# Designing an antibody Fv against an XRE family transcriptional regulator

The binder covers a surface of helices and loops where hydrophobic side chains lie among charged ones. The target is an XRE family transcriptional regulator from Pseudomonadota, possibly a single domain of it.

Target sequence: MSNAKKTPRQELAERLRGAREYLGLSQDEVAVAMQLSRPSVTLMESGGRKIEATELDRLAKLYRVSVEYLLSGREPEDTEPKQFAFLARAVKGLSESDVQEVARFAEFLKKSPK

Starting Fv: VH: QVQLQESGPGLVKPSETLSLTCTVSGGSISSSNYYWGWIRQPPGKGLEWIGSILYDGRSEYNPSLKSRVTISVDTSKNQFSLKMNSMTAADTAVYYCARPDGSGLGPLMAILGGPLDYWGQGTLVTVSS VL: QSALTQPPSVSGAPGQRVAISCTGSSANIGLSDRVHWYQQLPRTAPKLLIYGNSNRPSGVPDRFSGSQSGTSASLVITGLQPEDEADYFCQSVDFRLLAAVFGTGTKVTVL

Computed backbone of the complex, before any changes:
Amino acid sequence: MSNAKKTPRQELAERLRGAREYLGLSQDEVAVAMQLSRPSVTLMESGGRKIEATELDRLAKLYRVSVEYLLSGREPEDTEPKQFAFLARAVKGLSESDVQEVARFAEFLKKSPK
Amino acid sequence: QVQLQESGPGLVKPSETLSLTCTVSGGSISSSNYYWGWIRQPPGKGLEWIGSILYDGRSEYNPSLKSRVTISVDTSKNQFSLKMNSMTAADTAVYYCARPDGSGLGPLMAILGGPLDYWGQGTLVTVSS
Amino acid sequence: QSALTQPPSVSGAPGQRVAISCTGSSANIGLSDRVHWYQQLPRTAPKLLIYGNSNRPSGVPDRFSGSQSGTSASLVITGLQPEDEADYFCQSVDFRLLAAVFGTGTKVTVL
């Protein structure tokens, strides 16, 4: 499989897919929420469609993420609670007890001197 | 075994703010599978979802009410609360707290689409001068 | 905000079958695939009756059943009993609104 660097458009597409799947939304559900066709959502998530600035803003609001995250993969500064949300995505599939251990560890780090 | 109980004033003047609290017993409010919701029912009418919150503060609101509603959680007291500004006669209703069960669902589907498996008894709030 | 549409009332004699429709759209029931039903006895809080279209919580008799097809859902009560006289509400997610939405409610009267 290719390990070539992805274009900014492909990275945006992957972040859009990841954000949708994290929330438990189907492409059909996003299409309804965005008032787009299902194929348009599929193409956005494959990098086959340009995303207009207003569409990107609406997608960020729908997915409960920032436009900066979608464009760059980085959270805006002063977004500590959002950092926990993205950490929760990274641990998706863990048991409830394992998720609680991750949360305790995050609380420990917040309170500890660096 | 989980029980929910609403508390707050039964009478609110027009233009004032409603403040209700739901106390959870028989279970912890701090659960990743369960959300905490507010629903209202005008006398003789149907049910309206107001909003729901997770213990970490993530919340979703009915778009028709979002501009004047805030839901908050106090994990130390095992409680969550509703504040609704600018009350009018149209807001007279029985207010229920309830628990959406988000087990097996992604976060947005859990908070919006989880079945409400436990309900409080409801509290009538009358808006009258 | 749009509600899901239910008939205002249905009636039946004891032992009969009644059905309650819940009509939505392609923005809610047609996508959600997770319709829930609640029974509200007079002067009480609603109680979860059916979840995920057709599942009964523990303690709900098997004479209550639910189904979903297209943009509509249905609750069926067989062997109607006097204690079934109540209001019944459906619930779905509406993906255009991004909200939980309830049906308009149906009063079941046992004759």
């Amino acid at each position: 499989m290719s390990n070539a660097k992805k274009t900014p458009r492909q990275e945006l597409a992957e972040r859009l897919r990841g954000a949708r799947e994290y929330l438990g939304l189907s492409q059909d559900e996003v299409a309804v929420a965005m008032q787009l066709s299902r194929p348009s959502v599929t193409l956005m998530e494959s990098g086959g469609r340009k995303i207009e600035a207003t569409e990107l803003d609406r997608l960020a609001k729908l997915y409960r993420v920032s436009v900066e995250y979608l464009l760059s993969g980085r959270e805006p500064e002063d977004t500590e609670p959002k950092q926990f949300a993205f950490l929760a995505r990274a641990v998706k599939g863990l048991s409830e007890s394992d998720v609680q251990e991750v949360a305790r560890f995050a609380e420990f780090l917040k309170k500890s001197p660096k | 075994q989980v029980q929910l109980q609403e508390s707050g004033p039964g009478l609110v003047k027009p233009s004032e703010t409603l403040s209700l609290t739901c106390t959870v017993s028989g279970g912890s409010i701090s659960s990743s599978n369960y959300y905490w919701g507010w629903i209202r029912q005008p006398p003789g009418k149907g049910l309206e979802w107001i909003g729901s919150i997770l213990y970490d503060g993530r919340s979703e609101y009915n778009p028709s009410l979002k501009s004047r509603v805030t839901i908050s959680v106090d994990t130390s007291k095992n409680q969550f609360s509703l504040k609704m500004n600018s009350m009018t006669a149209a807001d007279t209703a029985v207010y229920y707290c309830a628990r959406p069960d988000g087990s097996g669902l992604g976060p947005l589907m859990a908070i919006l689409g989880g079945p409400l498996d436990y309900w409080g008894q409801g509290t009538l709030v009358t808006v009258s001068s | 905000q749009s509600a899901l549409t239910q008939p205002p009332s249905v009636s039946g004699a004891p032992g009969q079958r009644v059905a309650i429709s819940c009509t939505g759209s392609s923005a809610n029931i047609g996508l959600s695939d997770r319709v829930h039903w609640y029974q509200q006895l007079p002067r009480t809080a609603p109680k979860l009756l059916i979840y995920g279209n057709s599942n009964r919580p523990s303690g709900v008799p098997d004479r209550f059943s639910g189904s979903q097809s297209g943009t509509s859902a249905s609750l069926v009560i067989t062997g109607l009993q006097p204690e079934d006289e109540a209001d019944y509400f459906c619930q779905s997610v509406d993906f255009r609104l991004l909200a939980a939405v309830f049906g308009t409610g149906t009063k079941v009267t046992v004759l």

HC and LC mark the binder's heavy and light chains, and numbering is sequential along each chain. All structures here are computed, so every effect on binding is a prediction rather than a measurement. The starting design has no reliable pose, and each candidate is built on and compared with the best design so far.

## Candidate 1

Changing HC glycine 106 to aspartate and LC serine 26 to proline is predicted to impair binding. The substitutions add an acid to CDR-H3 and stiffen CDR-L1, but the placement remains uncertain, leaving no contacts to explain the loss.

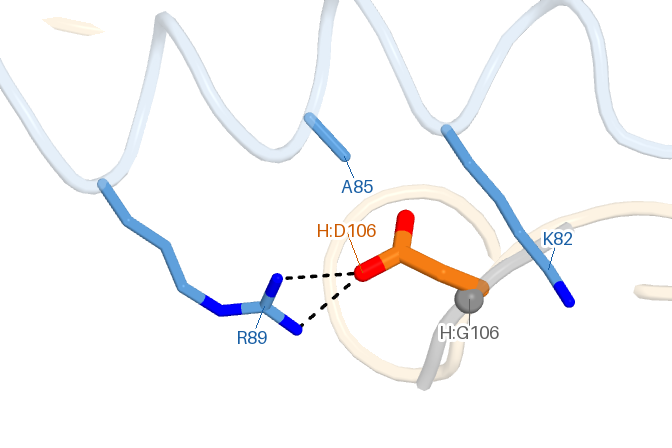
HC glycine 106 to aspartate near target Lys82, Ala85 and Arg89, with the old binder overlaid on the new pose (old side chain gray, new orange, target blue). Only one of the repeated predictions is pictured each time, with dashes for its possible hydrogen bonds; the text follows the consensus of the predictions, so the two can differ.

## Candidate 2

With HC serine 31 to proline and LC arginine 96 to serine, predicted binding is essentially unchanged. HC Pro31 in CDR-H1 finds no lasting partner, and LC Ser96 in CDR-L3 only grazes target Val32. Neither is kept.

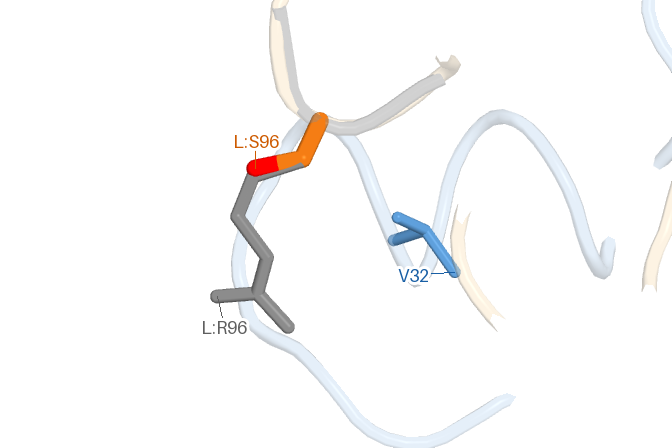
LC arginine 96 to serine near target Val32, with the old binder overlaid on the new pose.

## Candidate 3

LC alanine 27 to aspartate, together with LC phenylalanine 95 to lysine, is predicted to impair binding. Charges replace nonpolar side chains in CDR-L1 and CDR-L3, but without a dependable pose the cause is unclear.

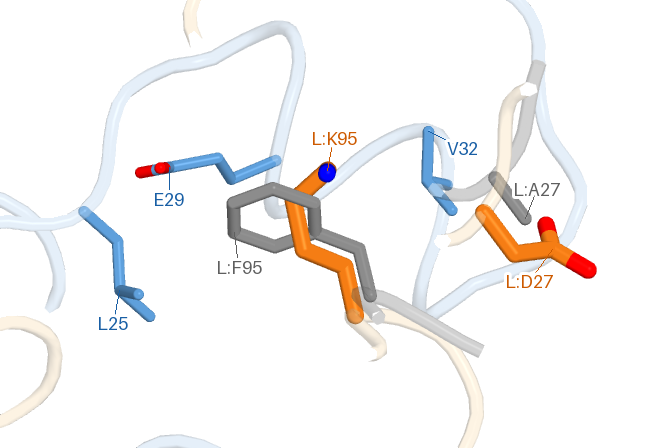
LC phenylalanine 95 to lysine and alanine 27 to aspartate, with target Leu25, Glu29 and Val32.

## Candidate 4

HC glycine 106 to valine and HC leucine 108 to tryptophan are predicted to impair binding. The added hydrophobic bulk in CDR-H3 does not settle the Fv on any site, so the starting design stays.

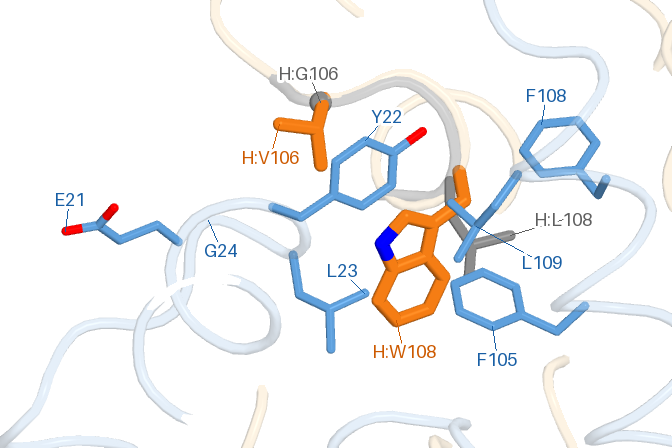
HC leucine 108 to tryptophan and glycine 106 to valine near target Tyr22, Leu23 and Gly24, with the old binder overlaid on the new pose.

## Candidate 5

Substituting HC serine 31 to asparagine and HC asparagine 33 to lysine leaves predicted binding about the same. Neither new CDR-H1 side chain touches the target consistently, and both are dropped.

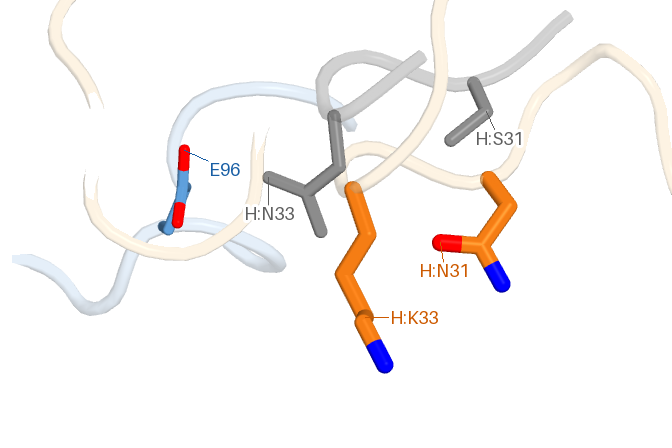
HC asparagine 33 to lysine and serine 31 to asparagine, with target Glu96.

## Candidate 6

HC glycine 106 to lysine plus HC methionine 109 to lysine is predicted to improve binding. CDR-H3, previously without a defined position, now rests on a target loop. HC Lys106 lies against target Gly24, while HC Lys109 hydrogen-bonds to the Gly24 backbone and forms a salt bridge with target Glu29.

Glycine leaves its backbone accessible, and a lysine amine can serve both a carbonyl and a nearby carboxylate, which methionine cannot. This plausibly anchors the loop, although the two lysines' shares cannot be separated. Both carry forward.

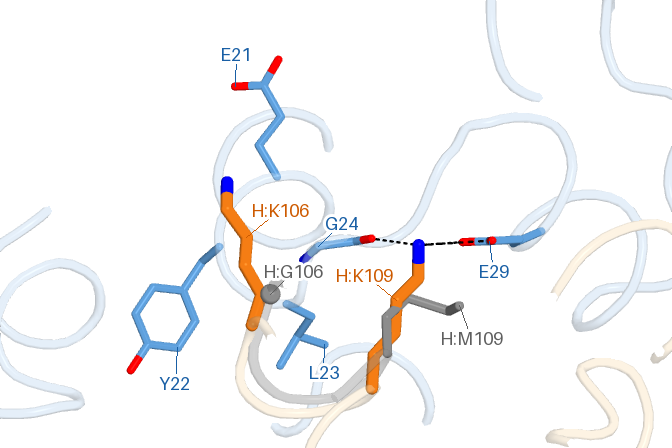
HC methionine 109 to lysine and glycine 106 to lysine, with target Leu23, Gly24 and Glu29.

## Candidate 7

The pairing of LC phenylalanine 95 to valine and LC arginine 96 to methionine is predicted to impair binding. In the best design so far, LC Phe95 packs against target Leu25 and Glu29, and LC Arg96 touches and hydrogen-bonds to target Gln35. With a smaller side chain at 95 and no side-chain donor at 96, the pose becomes unreliable. Either loss could be responsible.

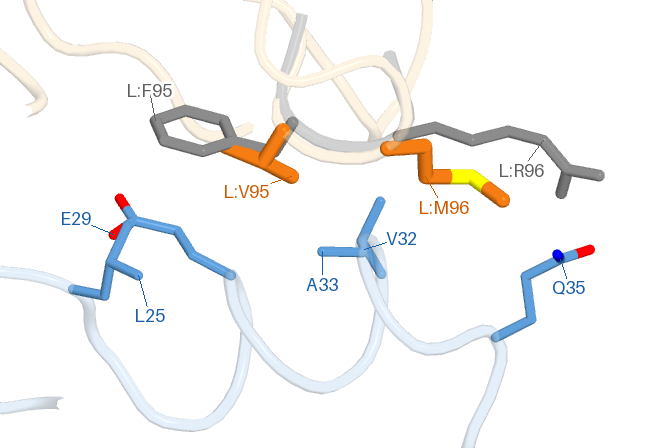
LC phenylalanine 95 to valine and arginine 96 to methionine near target Leu25, Glu29 and Gln35, overlaid on the earlier pose.

## Candidate 8

Changing HC glutamate 60 to phenylalanine and LC arginine 96 to tyrosine is predicted to impair binding. In CDR-H2, position 60 trades a salt bridge with target Arg64 for packing against it. LC Tyr96 preserves the hydrogen bond and packing with target Gln35. The pose shifts, and the HC Ser59 backbone gains a hydrogen bond to target Arg64. These exchanges do not clearly account for the decline.

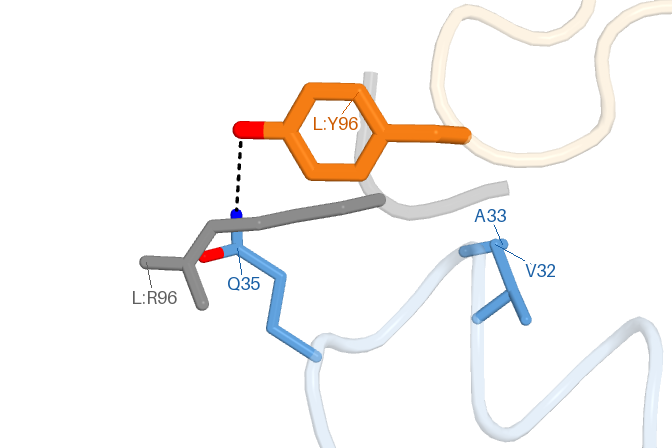
LC arginine 96 to tyrosine, with target Val32, Ala33 and Gln35.

## Candidate 9

HC arginine 58 to phenylalanine with HC glutamate 60 to tyrosine is predicted to improve binding greatly. HC Arg58 only brushes target Tyr22 and Ala85, and Phe58 is similarly loose beside target Leu23 and Arg64. HC Tyr60 replaces the salt bridge with packing on target Arg64, and in the shifted pose the HC Ser59 backbone hydrogen-bonds to that arginine.

Aromatic rings suit arginine's flat guanidinium group, and removing HC Arg58 may relieve repulsion. However, candidate 8 has the same kinds of contact at 59 and 60, so these alone do not explain the gain. Both substitutions are kept.

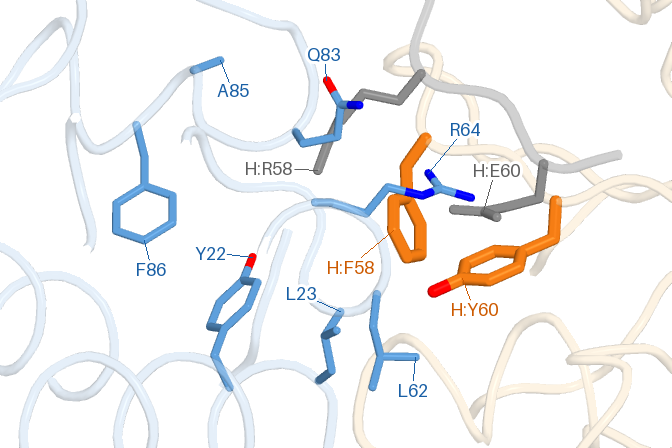
HC arginine 58 to phenylalanine and glutamate 60 to tyrosine, with target Tyr22, Leu23, Arg64 and Phe86.

## Candidate 10

Reverting HC lysine 106 to glycine and HC lysine 109 to methionine is predicted to impair binding severely. The contacts with target Gly24 and Glu29 go, along with any trustworthy pose. Even with the new CDR-H2, the design appears to depend on one or both lysines.

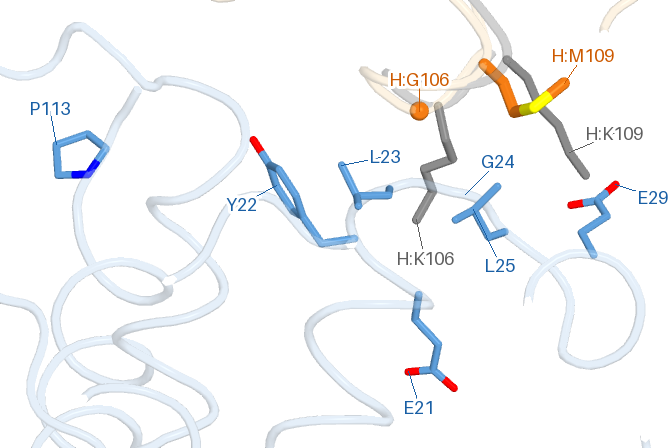
HC lysine 109 to methionine and lysine 106 to glycine, with target Gly24, Leu25 and Glu29.

## Candidate 11

HC tyrosine 60 to phenylalanine and LC phenylalanine 95 to valine are predicted to impair binding sharply. HC Phe60 still lies against target Arg64, while LC Val95 keeps target Glu29 but exchanges Leu25 for Val32. A new salt bridge between HC Asp56 and target Arg89 does not compensate. The missing hydroxyl, the shorter reach at 95, or both may be the cost.

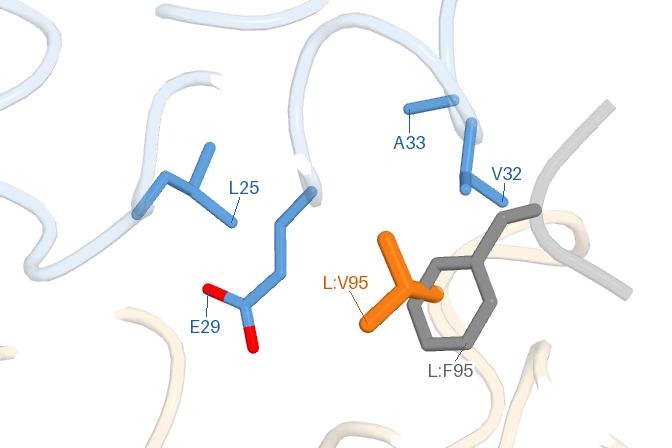
LC phenylalanine 95 to valine, with target Leu25, Glu29 and Val32.

## Candidate 12

Combining HC aspartate 56 to arginine with LC phenylalanine 95 to isoleucine is predicted to impair binding greatly. HC Asp56 in CDR-H2 lightly touches target Lys82 and Lys114, whereas Arg56 has no stable contact and may be repelled by them. The pose moves, and LC Ile95 meets target Glu29 and Ala33 but misses Leu25. Hydrophobicity alone may not suffice at 95.

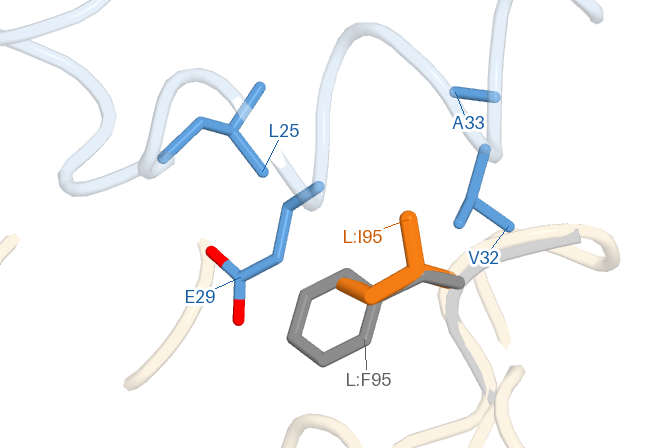
LC phenylalanine 95 to isoleucine near target Leu25, Glu29 and Ala33, with the old binder overlaid on the new pose.

## Candidate 13

HC aspartate 56 to valine, alongside LC phenylalanine 95 to arginine, is predicted to impair binding markedly. The acid near the target lysines and the ring on target Leu25 are both gone, and no convincing pose remains. Arginine could in principle pair with target Glu29, but it is probably a poor cover for the neighboring leucine.

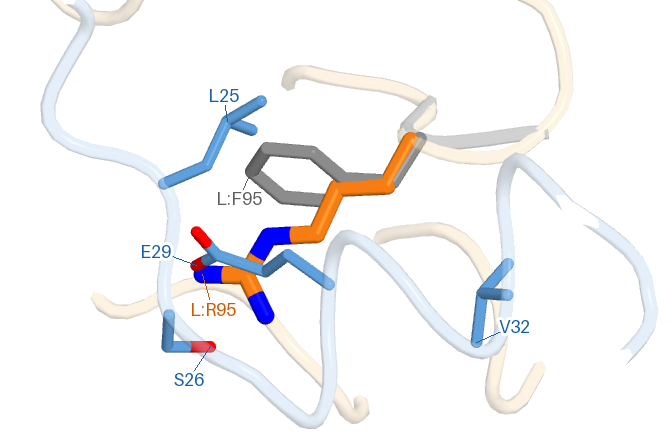
LC phenylalanine 95 to arginine near target Leu25, Glu29 and Val32, overlaid on the earlier pose.

## Candidate 14

Changing HC leucine 108 to arginine and LC leucine 31 to asparagine is predicted to impair binding severely. HC Leu108 packs on target Leu23 and Leu25 and makes a backbone-to-backbone hydrogen bond with Leu23. LC Leu31 in CDR-L1 rests on target Glu29 and Val32. The polar replacements leave the pose undefined, perhaps because they are costly to bury against these largely nonpolar contacts.

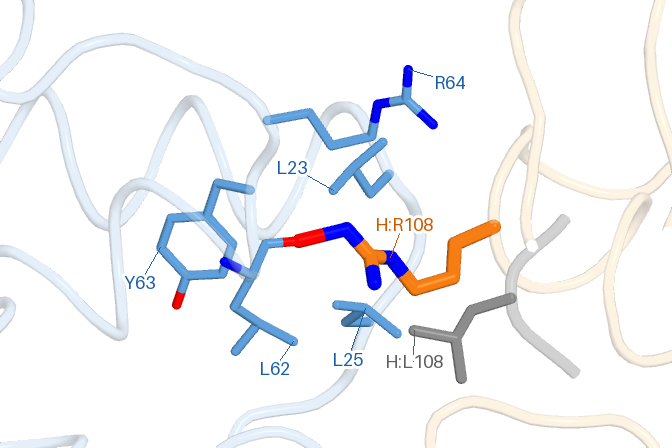
HC leucine 108 to arginine, with target Leu23, Leu25, Leu62 and Arg64.

## Candidate 15

HC serine 103 to arginine and HC leucine 108 to valine are predicted to improve binding. Neither residue at CDR-H3 position 103 holds a steady contact. HC Val108 retains the backbone hydrogen bond and the packing on target Leu23 and Leu25, and the pose shifts so that LC Phe95 also reaches target Val32. The compact valine may allow a closer fit, though an indirect contribution from HC Arg103 is possible. Both carry forward.

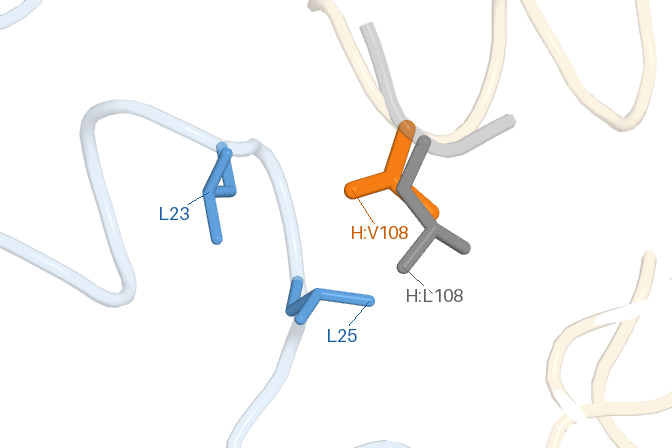
HC leucine 108 to valine, with target Leu23 and Leu25.

## Candidate 16

HC serine 59 to arginine, paired with HC lysine 109 to tyrosine, is predicted to impair binding greatly. The Fv loses its defined placement, including the HC Ser59 backbone bond to target Arg64 and the HC Lys109 bonds to target Gly24 and Glu29. Tyrosine cannot form that salt bridge, and HC Arg59 may repel target Arg64.

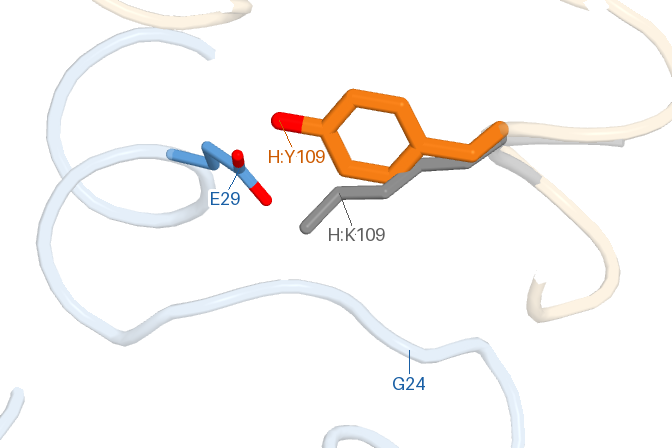
HC lysine 109 to tyrosine near target Gly24 and Glu29, overlaid on the earlier pose.

## Candidate 17

Together, HC phenylalanine 58 to tryptophan and LC leucine 31 to tyrosine are predicted to impair binding sharply. Beforehand, HC Phe58 skims target Arg64 and Phe86, and LC Leu31 fits against target Asp28, Glu29 and Val32. Afterward the pose is uncertain, possibly because one or both larger side chains crowd the interface.

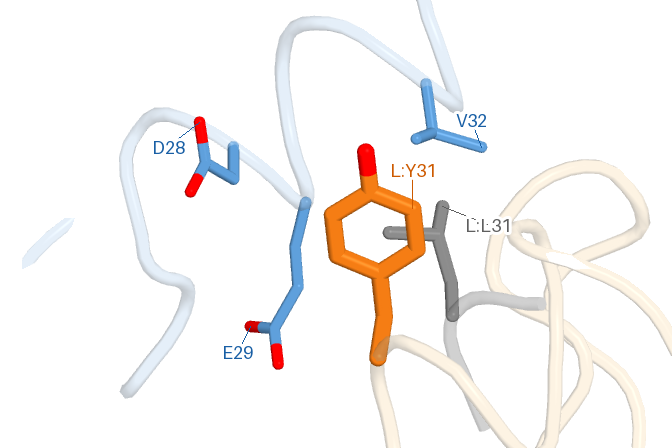
LC leucine 31 to tyrosine, with target Asp28, Glu29 and Val32.

## What this target wants from a binder

The best design overall is candidate 15, with a confidently modeled interface and far better predicted binding than the start. It carries HC Phe58, Tyr60, Arg103, Lys106, Val108 and Lys109.

Final Fv: VH: QVQLQESGPGLVKPSETLSLTCTVSGGSISSSNYYWGWIRQPPGKGLEWIGSILYDGFSYYNPSLKSRVTISVDTSKNQFSLKMNSMTAADTAVYYCARPDGRGLKPVKAILGGPLDYWGQGTLVTVSS VL: QSALTQPPSVSGAPGQRVAISCTGSSANIGLSDRVHWYQQLPRTAPKLLIYGNSNRPSGVPDRFSGSQSGTSASLVITGLQPEDEADYFCQSVDFRLLAAVFGTGTKVTVL

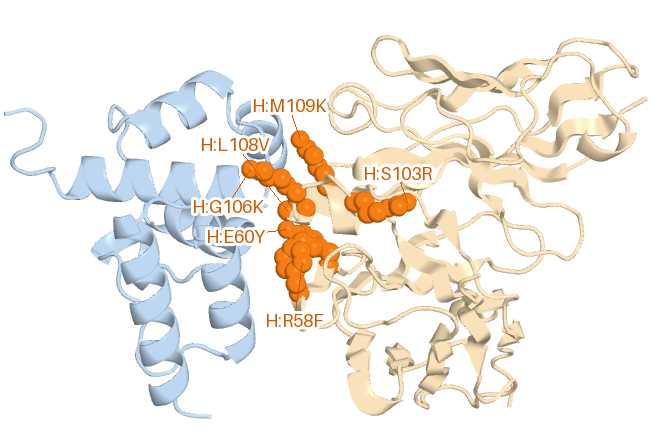
The final complex, with the target pale blue, the binder pale orange and the side chains that differ from the start as orange spheres.

The predictions favor a CDR-H3 that follows target Leu23, Gly24 and Leu25. HC Pro107 and a compact aliphatic residue at HC 108 cover the leucines, with a backbone hydrogen bond from 108. HC Lys106 rests on Gly24, and HC Lys109 links the Gly24 backbone to target Glu29.

Around this core, they favor LC Phe95 across target Leu25, Glu29 and Val32, and LC Leu31 against target Asp28, Glu29 and Val32. LC Leu98, never varied, packs on target Leu62. At target Arg64, the preferred arrangement is HC Tyr60 packing and an HC Ser59 backbone hydrogen bond, with HC Phe58 nearby.

The predictions argue against removing the CDR-H3 lysines, replacing LC Phe95 with aliphatic or charged residues, placing arginine or tryptophan at HC 108, or making LC 31 polar or bulkier. They also disfavor losing HC Asp56, placing arginine at HC 59 or enlarging HC Phe58. Because substitutions come in pairs, each single-position preference remains an inference.